# A nanobody against a Vibrio HemN C-terminal domain-containing protein

The surface this nanobody covers on its target, a HemN C-terminal domain-containing protein from Vibrio, takes in a hydrophobic loop, short strands and a helical face with acidic side chains. All structures and binding effects here are computed, so they are plausible estimates rather than measurements.

Target sequence: MQSNLCLQLHSSLHMDSLTLLRYLTLQPMGICHFAEIQSSITDYLSHPIDKVLNTLQSSDCIHLKENRIALTDFGLDFVEMNNYT

Starting nanobody: QVKLEESGGGSVQTGGSLRLTCAASGRTSSISATGWFRQAPGKEREFVSGIFWKGGLRGYADSVKGRFTISRDNAKNTVDLQMNSLKPEDTAIYYCAAVVRVRSPGKPSFDFYWGQGTQVTVSS

Co-folded model of the target and the binder:
Amino acid sequence: MQSNLCLQLHSSLHMDSLTLLRYLTLQPMGICHFAEIQSSITDYLSHPIDKVLNTLQSSDCIHLKENRIALTDFGLDFVEMNNYT
Amino acid sequence: QVKLEESGGGSVQTGGSLRLTCAASGRTSSISATGWFRQAPGKEREFVSGIFWKGGLRGYADSVKGRFTISRDNAKNTVDLQMNSLKPEDTAIYYCAAVVRVRSPGKPSFDFYWGQGTQVTVSS
């Protein structure tokens, strides 16, 4: 609960967070190598990708291990709350 | 720990159907996603389909979209892959895989667990 509130406090960071999380929803089992996400989405972010990743990790929307990023249940919930047809 | 067991593999002719089941046991509350990968002779293991245990988001490799359907049964801790309209190029060993949340000092992390694999053979 508290993790998702943090993401809603900053509108431009909120949009960058959605961009990154939506990309993860399209990856095998929500997992992507850092190099792939960096090359694929950095140009679409308003903030440095490291800041976006740190925000998402601190709000438990992603988990990091070595060079991989994994979407969590909180991250998936955030995307689904913000999806429009 | 998490243990994964596949079942339902076998031989069918082109156009046939098979249903694979992956049964999870052990610390299953730590599973966030379950899916299927396959490895054909002489090829690297490739993603087939996956499903999140919460929310039900599903993913499919382009080569199987429209033919394969992944589903989950929370009560049984199983994930099924219904494979229809099978082709010779679907011949492979199919592995169940799970993404498992890991608590560690400092930061939450994740691990990847594999089943033993089940053979699917599609003949002409």
């Amino acid at each position: 609960m508290q993790s998702n509130l943090c993401l809603q406090l900053h509108s431009s960071l909120h949009m960058d967070s959605l961009t990154l999380l939506r990309y993860l929803t399209l990856q095998p089992m929500g997992i992507c190598h850092f190099a792939e996400i960096q090359s694929s989405i950095t140009d679409y972010l308003s903030h440095p990708i490291d800041k976006v990743l740190n925000t998402l990790q601190s709000s438990d929307c992603i988990h990091l291990k070595e060079n991989r990023i994994a979407l969590t249940d909180f991250g998936l919930d955030f995307v689904e709350m913000n999806n429009y047809t | 720990q998490v243990k994964l067991e596949e079942s339902g593999g076998g031989s069918v002719q082109t156009g046939g159907s098979l249903r694979l089941t992956c049964a999870a046991s052990g610390r299953t509350s730590s599973i966030s996603a379950t899916g299927w990968f396959r490895q054909a002779p002489g090829k690297e293991r490739e993603f087939v389909s996956g499903i999140f245990w919460k929310g039900g988001l599903r993913g499919y490799a382009d080569s199987v979209k429209g033919r394969f359907t992944i589903s989950r049964d929370n009560a049984k801790n199983t994930v099924d892959l219904q494979m229809n309209s099978l082709k010779p190029e679907d011949t492979a060993i199919y592995y169940c895989a799970a993404v498992v949340r890991v608590r560690s000092p400092g930061k939450p992390s994740f691990d990847f667990y594999w089943g033993q694999g089940t053979q699917v053979t599609v003949s002409s």

Numbering is sequential along each chain, not by an antibody scheme. At the start, the binder's framework lies against target Pro28 and Met29, CDR2 reaches the helix around target Leu76, and CDR3 covers the strands around target Ile31 and His63. Each mutant is built on the running best, initially the starting design, and compared with it.

## Around the target's Met29 loop

The first mutant has methionine in place of Phe52, a CDR2 residue resting on target Met29, Gly30, Leu71 and Leu76. Due to this mutation, the predicted interaction is severely undermined. No reliable bound arrangement emerges, which suggests that a flexible chain cannot stand in for the flat ring.

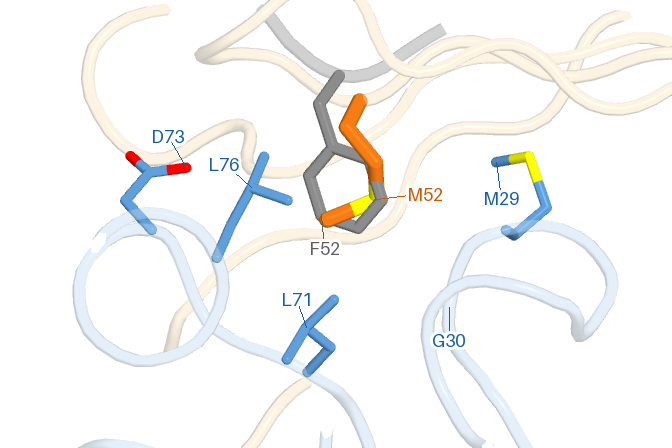
Methionine (orange) in place of binder Phe52 (gray), with target Met29, Gly30, Leu71, Asp73 and Leu76 in blue. These views use one predicted model apiece and draw its polar contacts as dashes; the description keeps to bonds found in a majority of the models.

In CDR3, isoleucine goes in place of Phe112, which touches target Met29 and Ile31. In terms of predicted binding, this is an improvement over the running best, and it is carried forward. Ile112 keeps only Ile31, while binder Ala97 now meets Met29 and binder Leu57 loses target Leu76. The smaller side chain may let Met29 settle closer against the binder.

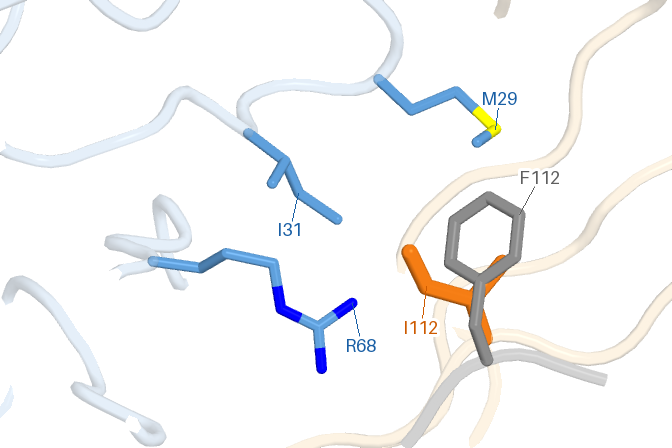
Isoleucine in place of binder Phe112, with target Met29, Ile31 and Arg68.

A change is made to the binder: tyrosine in place of Phe52, the ring between the target's Met29 loop and Leu71 and Leu76. Predicted binding is about the same, so phenylalanine stays. Tyrosine preserves the packing and adds hydrogen bonds to the backbone of target Thr25 and Gly30. These may only repay the cost of taking its hydroxyl out of water.

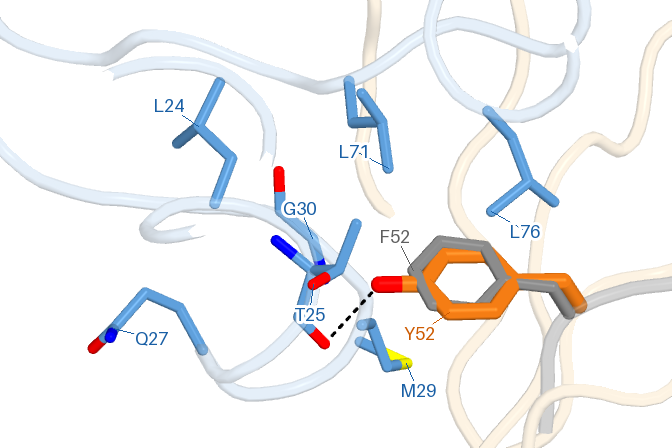
Tyrosine in place of binder Phe52, with target residues including Thr25, Met29, Gly30 and Leu76.

Methionine in place of Phe52 is now tried in the binder carrying Ile112, where the ring still contacts target Met29, Gly30, Leu71 and Leu76. Due to the mutation, the modelled interaction is again greatly weakened. The binder cannot be placed with confidence, so Ile112 apparently does not compensate for the missing ring.

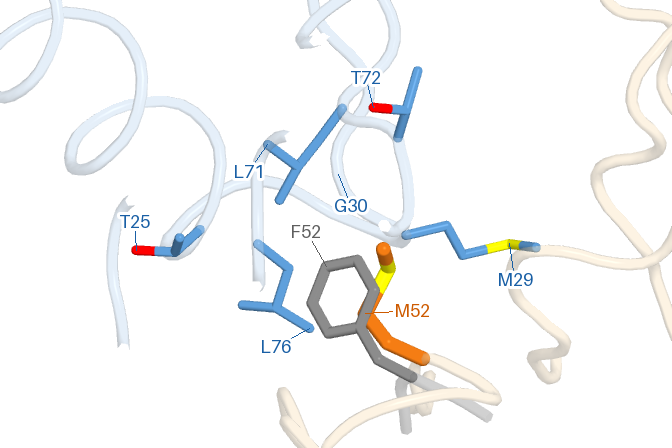
Methionine in place of binder Phe52, with target Thr25, Met29, Gly30, Leu71, Thr72 and Leu76.

## The rim of the site and CDR1

This mutant has valine in place of Pro108, a CDR3 residue lying against target His63. For predicted binding, it is a step backward from the running best. Valine still touches His63, and binder Arg101 regains a contact there, so the contacts do not explain the decline. Proline's restricted backbone may help hold CDR3 in shape.

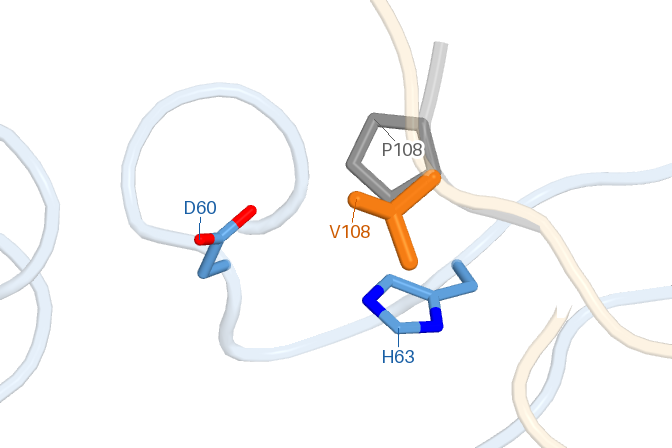
Valine in place of binder Pro108, with target Asp60 and His63.

CDR2 receives aspartate in place of Gly56, which has no consistent contact with the target. The predicted outcome for binding is an improvement, and Asp56 joins Ile112 in the running best. The aspartate only grazes target Glu80, a like charge. Binder Arg101 picks up target His63, but it does so in the Val108 mutant too. The contacts leave this gain unexplained, though an effect on the shape of CDR2 is possible.

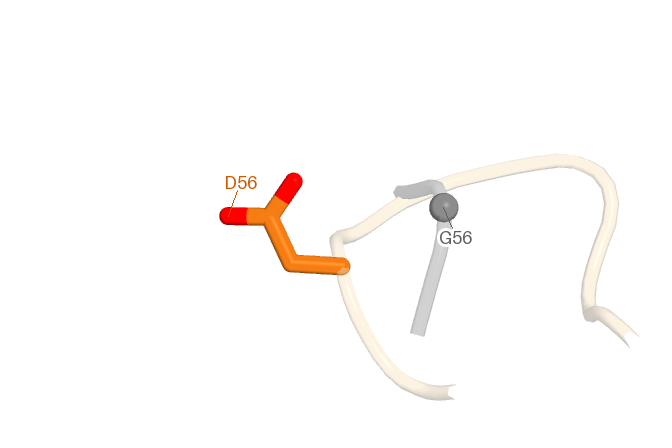
Aspartate in place of binder Gly56, with no target residue near enough to be drawn.

In CDR1, valine goes in place of Gly35, which just brushes target Met29. Due to this mutation, the computed interaction is badly undermined. No dependable complex is predicted. A branched side chain probably intrudes on space needed by Met29 or by neighbouring binder residues.

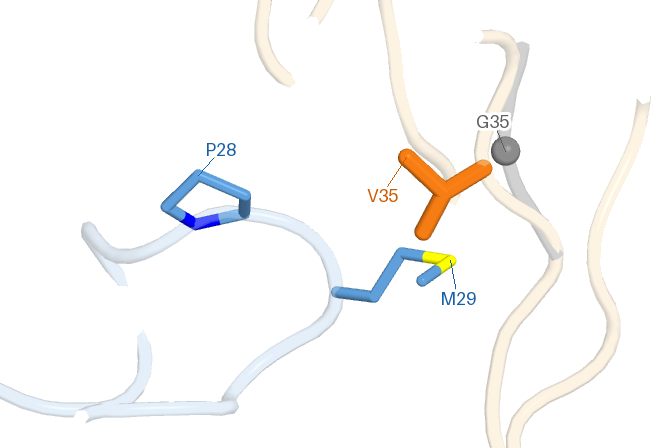
Valine in place of binder Gly35, laid onto the earlier design's pose, with target Pro28 and Met29.

The next mutant puts tyrosine in place of Leu57, a CDR2 residue touching target Thr25. In terms of predicted binding, it is neither a gain nor a loss, and leucine stays. Tyrosine keeps Thr25, reaches target Leu76 and hydrogen-bonds to target Asn83. Such additions may be worth little at an edge where water competes for them.

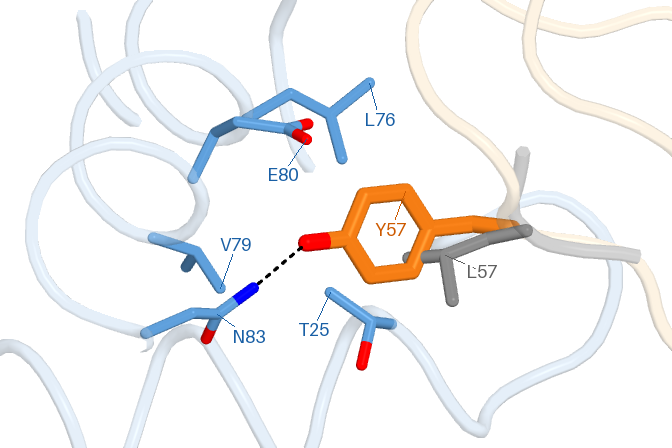
Tyrosine in place of binder Leu57, with target Thr25, Leu76, Val79, Glu80 and Asn83.

## CDR3 on the target's strands

A change is made to CDR3: leucine in place of Phe110, which lies across target His63, Leu64, Lys65, Arg68 and Ala70 and makes a backbone hydrogen bond to Lys65. The predicted outcome is a steep decline. The mutant has no trustworthy position on the target. Leucine is hydrophobic too, but probably lacks the breadth to span these strands.

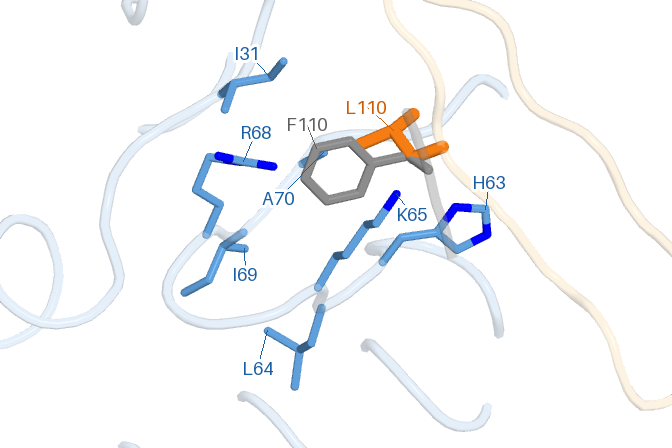
Leucine in place of binder Phe110, with target Ile31, His63 to Lys65 and Arg68 to Ala70.

Another mutant has valine in place of Phe110, the binder's ring over that same patch. Due to this mutation, the expected interaction is sharply weakened. Again no convincing complex forms. Valine is shorter still, and the two results suggest that greasiness alone cannot replace a large, flat side chain here.

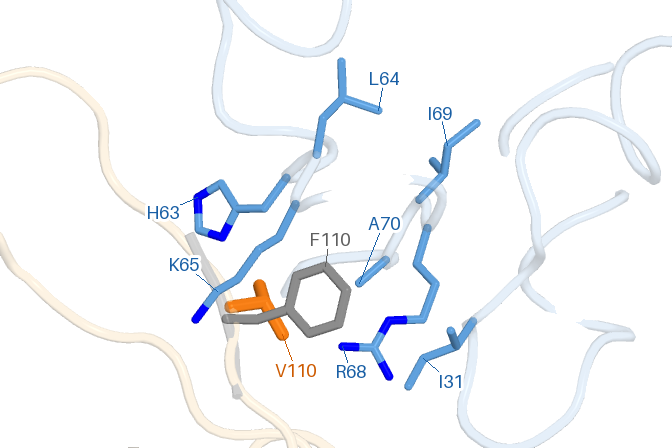
Valine in place of binder Phe110, with target residues including His63, Lys65, Arg68 and Ala70.

Tyrosine goes in place of Pro108, where the binder leans on target His63. In modelled binding, this is a step back from the running best. The His63 contact survives, as it does with valine. Since both a small branched residue and a large aromatic one fall short, proline's contribution is likely to lie in the backbone.

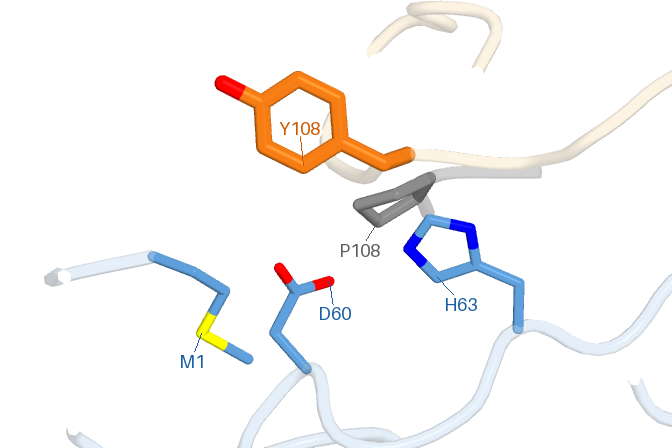
Tyrosine in place of binder Pro108, with target Met1, Asp60 and His63.

The binder next takes isoleucine in place of Val99, a CDR3 residue seated on target Met29 and Ile31. The outcome for predicted binding is a large decline. Isoleucine touches the same residues, but binder Ala97 loses Met29, while binder Leu57 regains target Leu76. The space seems so closely fitted that even one extra carbon disturbs it.

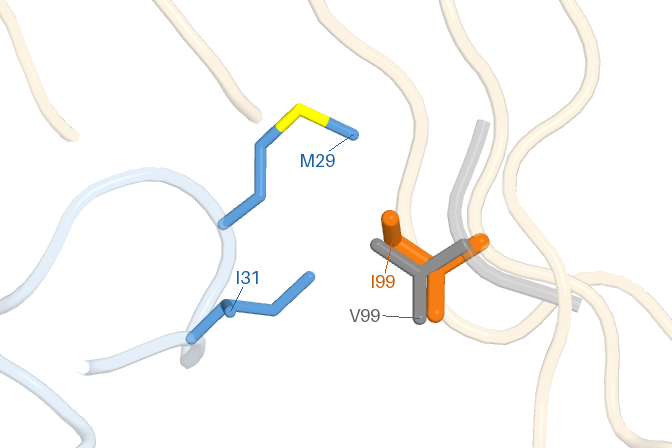
Isoleucine in place of binder Val99, with target Met29 and Ile31.

## Target Leu71, His63 and their surroundings

This mutant carries leucine in place of Phe52, whose ring in the running best contacts target Thr25, Met29, Gly30, Leu71 and Leu76. Due to the mutation, the predicted interaction is heavily undermined. Leucine retains only Met29. In CDR3, Arg101 loses target His63, and Phe110 trades target Leu64 for Ile31. Leucine appears unable to bridge the target's loop and helix as an aromatic ring does.

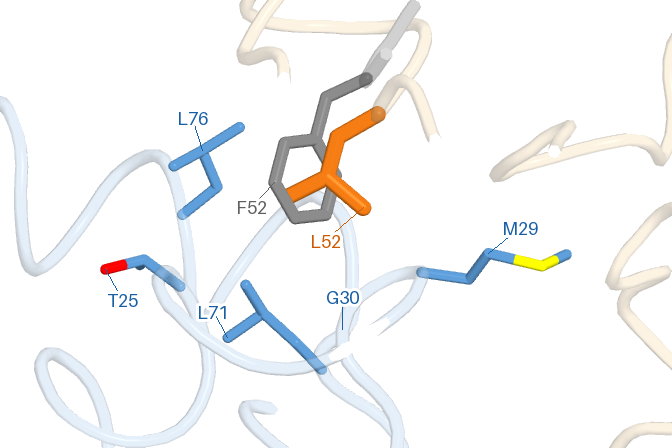
Leucine in place of binder Phe52, with target Thr25, Met29, Gly30, Leu71 and Leu76.

In CDR3, histidine goes in place of Arg101, which rests on target His63 and forms a salt bridge with target Asp73. In terms of predicted binding, this is a large improvement over the running best, and it is kept. His101 packs against target His63 and Thr72, and hydrogen-bonds to His63 and the backbone of target Leu71. The salt bridge goes, as does the backbone bond from binder Phe110 to target Lys65. A compact ring with well-placed polar atoms probably fits this spot better than arginine, and has less flexibility to give up on binding.

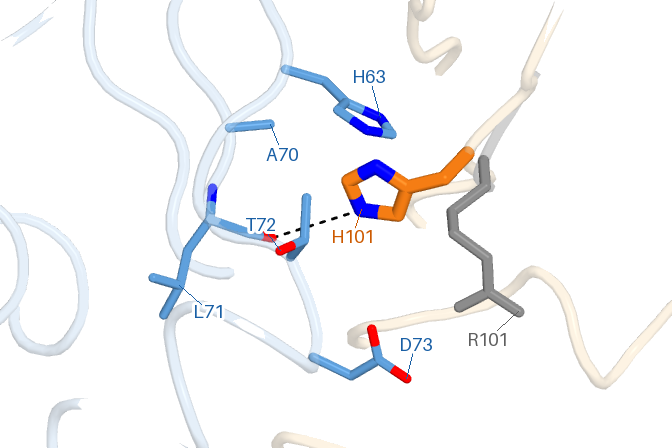
Histidine in place of binder Arg101, with target His63, Ala70, Leu71, Thr72 and Asp73.

A change is made nearby in CDR3: tyrosine in place of Arg103, the salt-bridge partner of target Asp60. Computed binding is essentially unchanged, and arginine stays. Tyrosine lies against target Asp60, His63, Thr72 and Phe74, so wider packing seems roughly to offset the lost charge pair.

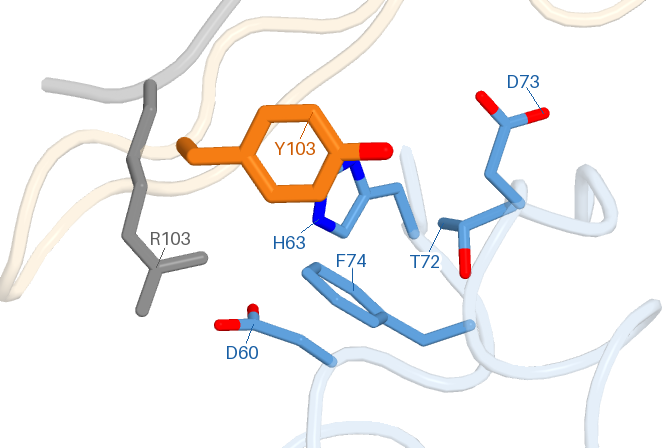
Tyrosine in place of binder Arg103, with target Asp60, His63, Thr72, Asp73 and Phe74.

With Asp56 and His101 now in the binder, methionine goes in place of Phe52, which still touches target Thr25, Met29, Gly30, Leu71 and Leu76. Due to this mutation, the predicted interaction is weakened. A bound arrangement is obtained this time, but methionine reaches only Leu76, and binder Ala97 loses Met29. The mutations gained since the earlier attempts may cushion the loss of the ring without making up for it.

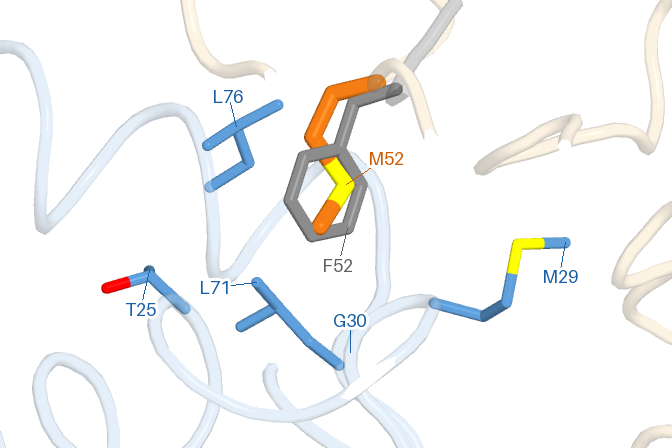
Methionine in place of binder Phe52, with target Thr25, Met29, Gly30, Leu71 and Leu76.

Tryptophan goes in place of Val99, where CDR3 sits on target Met29 and Ile31. For predicted binding, it is a long step backward from the running best. Tryptophan keeps those partners, and binder Phe110 recovers its backbone bond to target Lys65. However, Phe110 loses target Arg68 and Ile69, and binder Phe52 loses target Thr25. As with isoleucine, added bulk seems to push neighbouring contacts out of place.

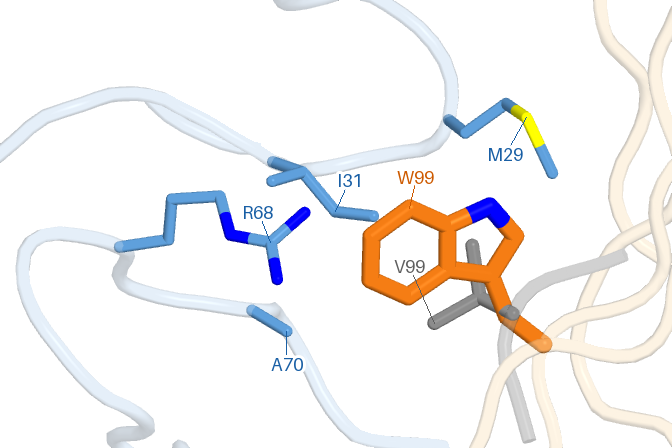
Tryptophan in place of binder Val99, with target Met29, Ile31, Arg68 and Ala70.

## The interface as a whole

The best design overall has aspartate in place of Gly56, histidine in place of Arg101 and isoleucine in place of Phe112. It is predicted to bind far better than the starting nanobody, and its interface is modelled with confidence.

Final nanobody: QVKLEESGGGSVQTGGSLRLTCAASGRTSSISATGWFRQAPGKEREFVSGIFWKGDLRGYADSVKGRFTISRDNAKNTVDLQMNSLKPEDTAIYYCAAVVHVRSPGKPSFDIYWGQGTQVTVSS

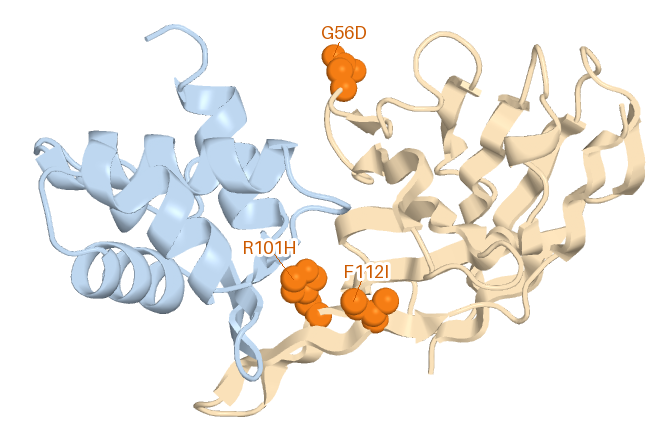
The final complex, with the target pale blue, the binder pale orange and the side chains that differ from the start as orange spheres.

The predictions favor a binder with aromatic anchors at positions 52 and 110. Phenylalanine or tyrosine at 52 joins the target's Met29 loop to Leu71 and Leu76, while phenylalanine at 110 spans the target's strands. Around target Met29 and Ile31 they favor restraint in size: glycine at binder position 35, valine at 99, and isoleucine over phenylalanine at 112.

Near target His63, the preferred binder residues are histidine at 101, which combines packing with hydrogen bonds, and proline at 108. Aspartate is favored over glycine at 56, for no clear reason. Binder Lys54, Arg103 and Asp111 pair with target Asp77, Asp60 and Lys65 respectively, although tyrosine serves about as well at 103 and the other pairs are untested.

The changes to avoid, according to the predictions, are aliphatic replacements for either anchor, extra bulk at 35 or 99, and loss of Pro108. Added contacts alone, like those of tyrosine at 52 or 57, need not improve predicted binding.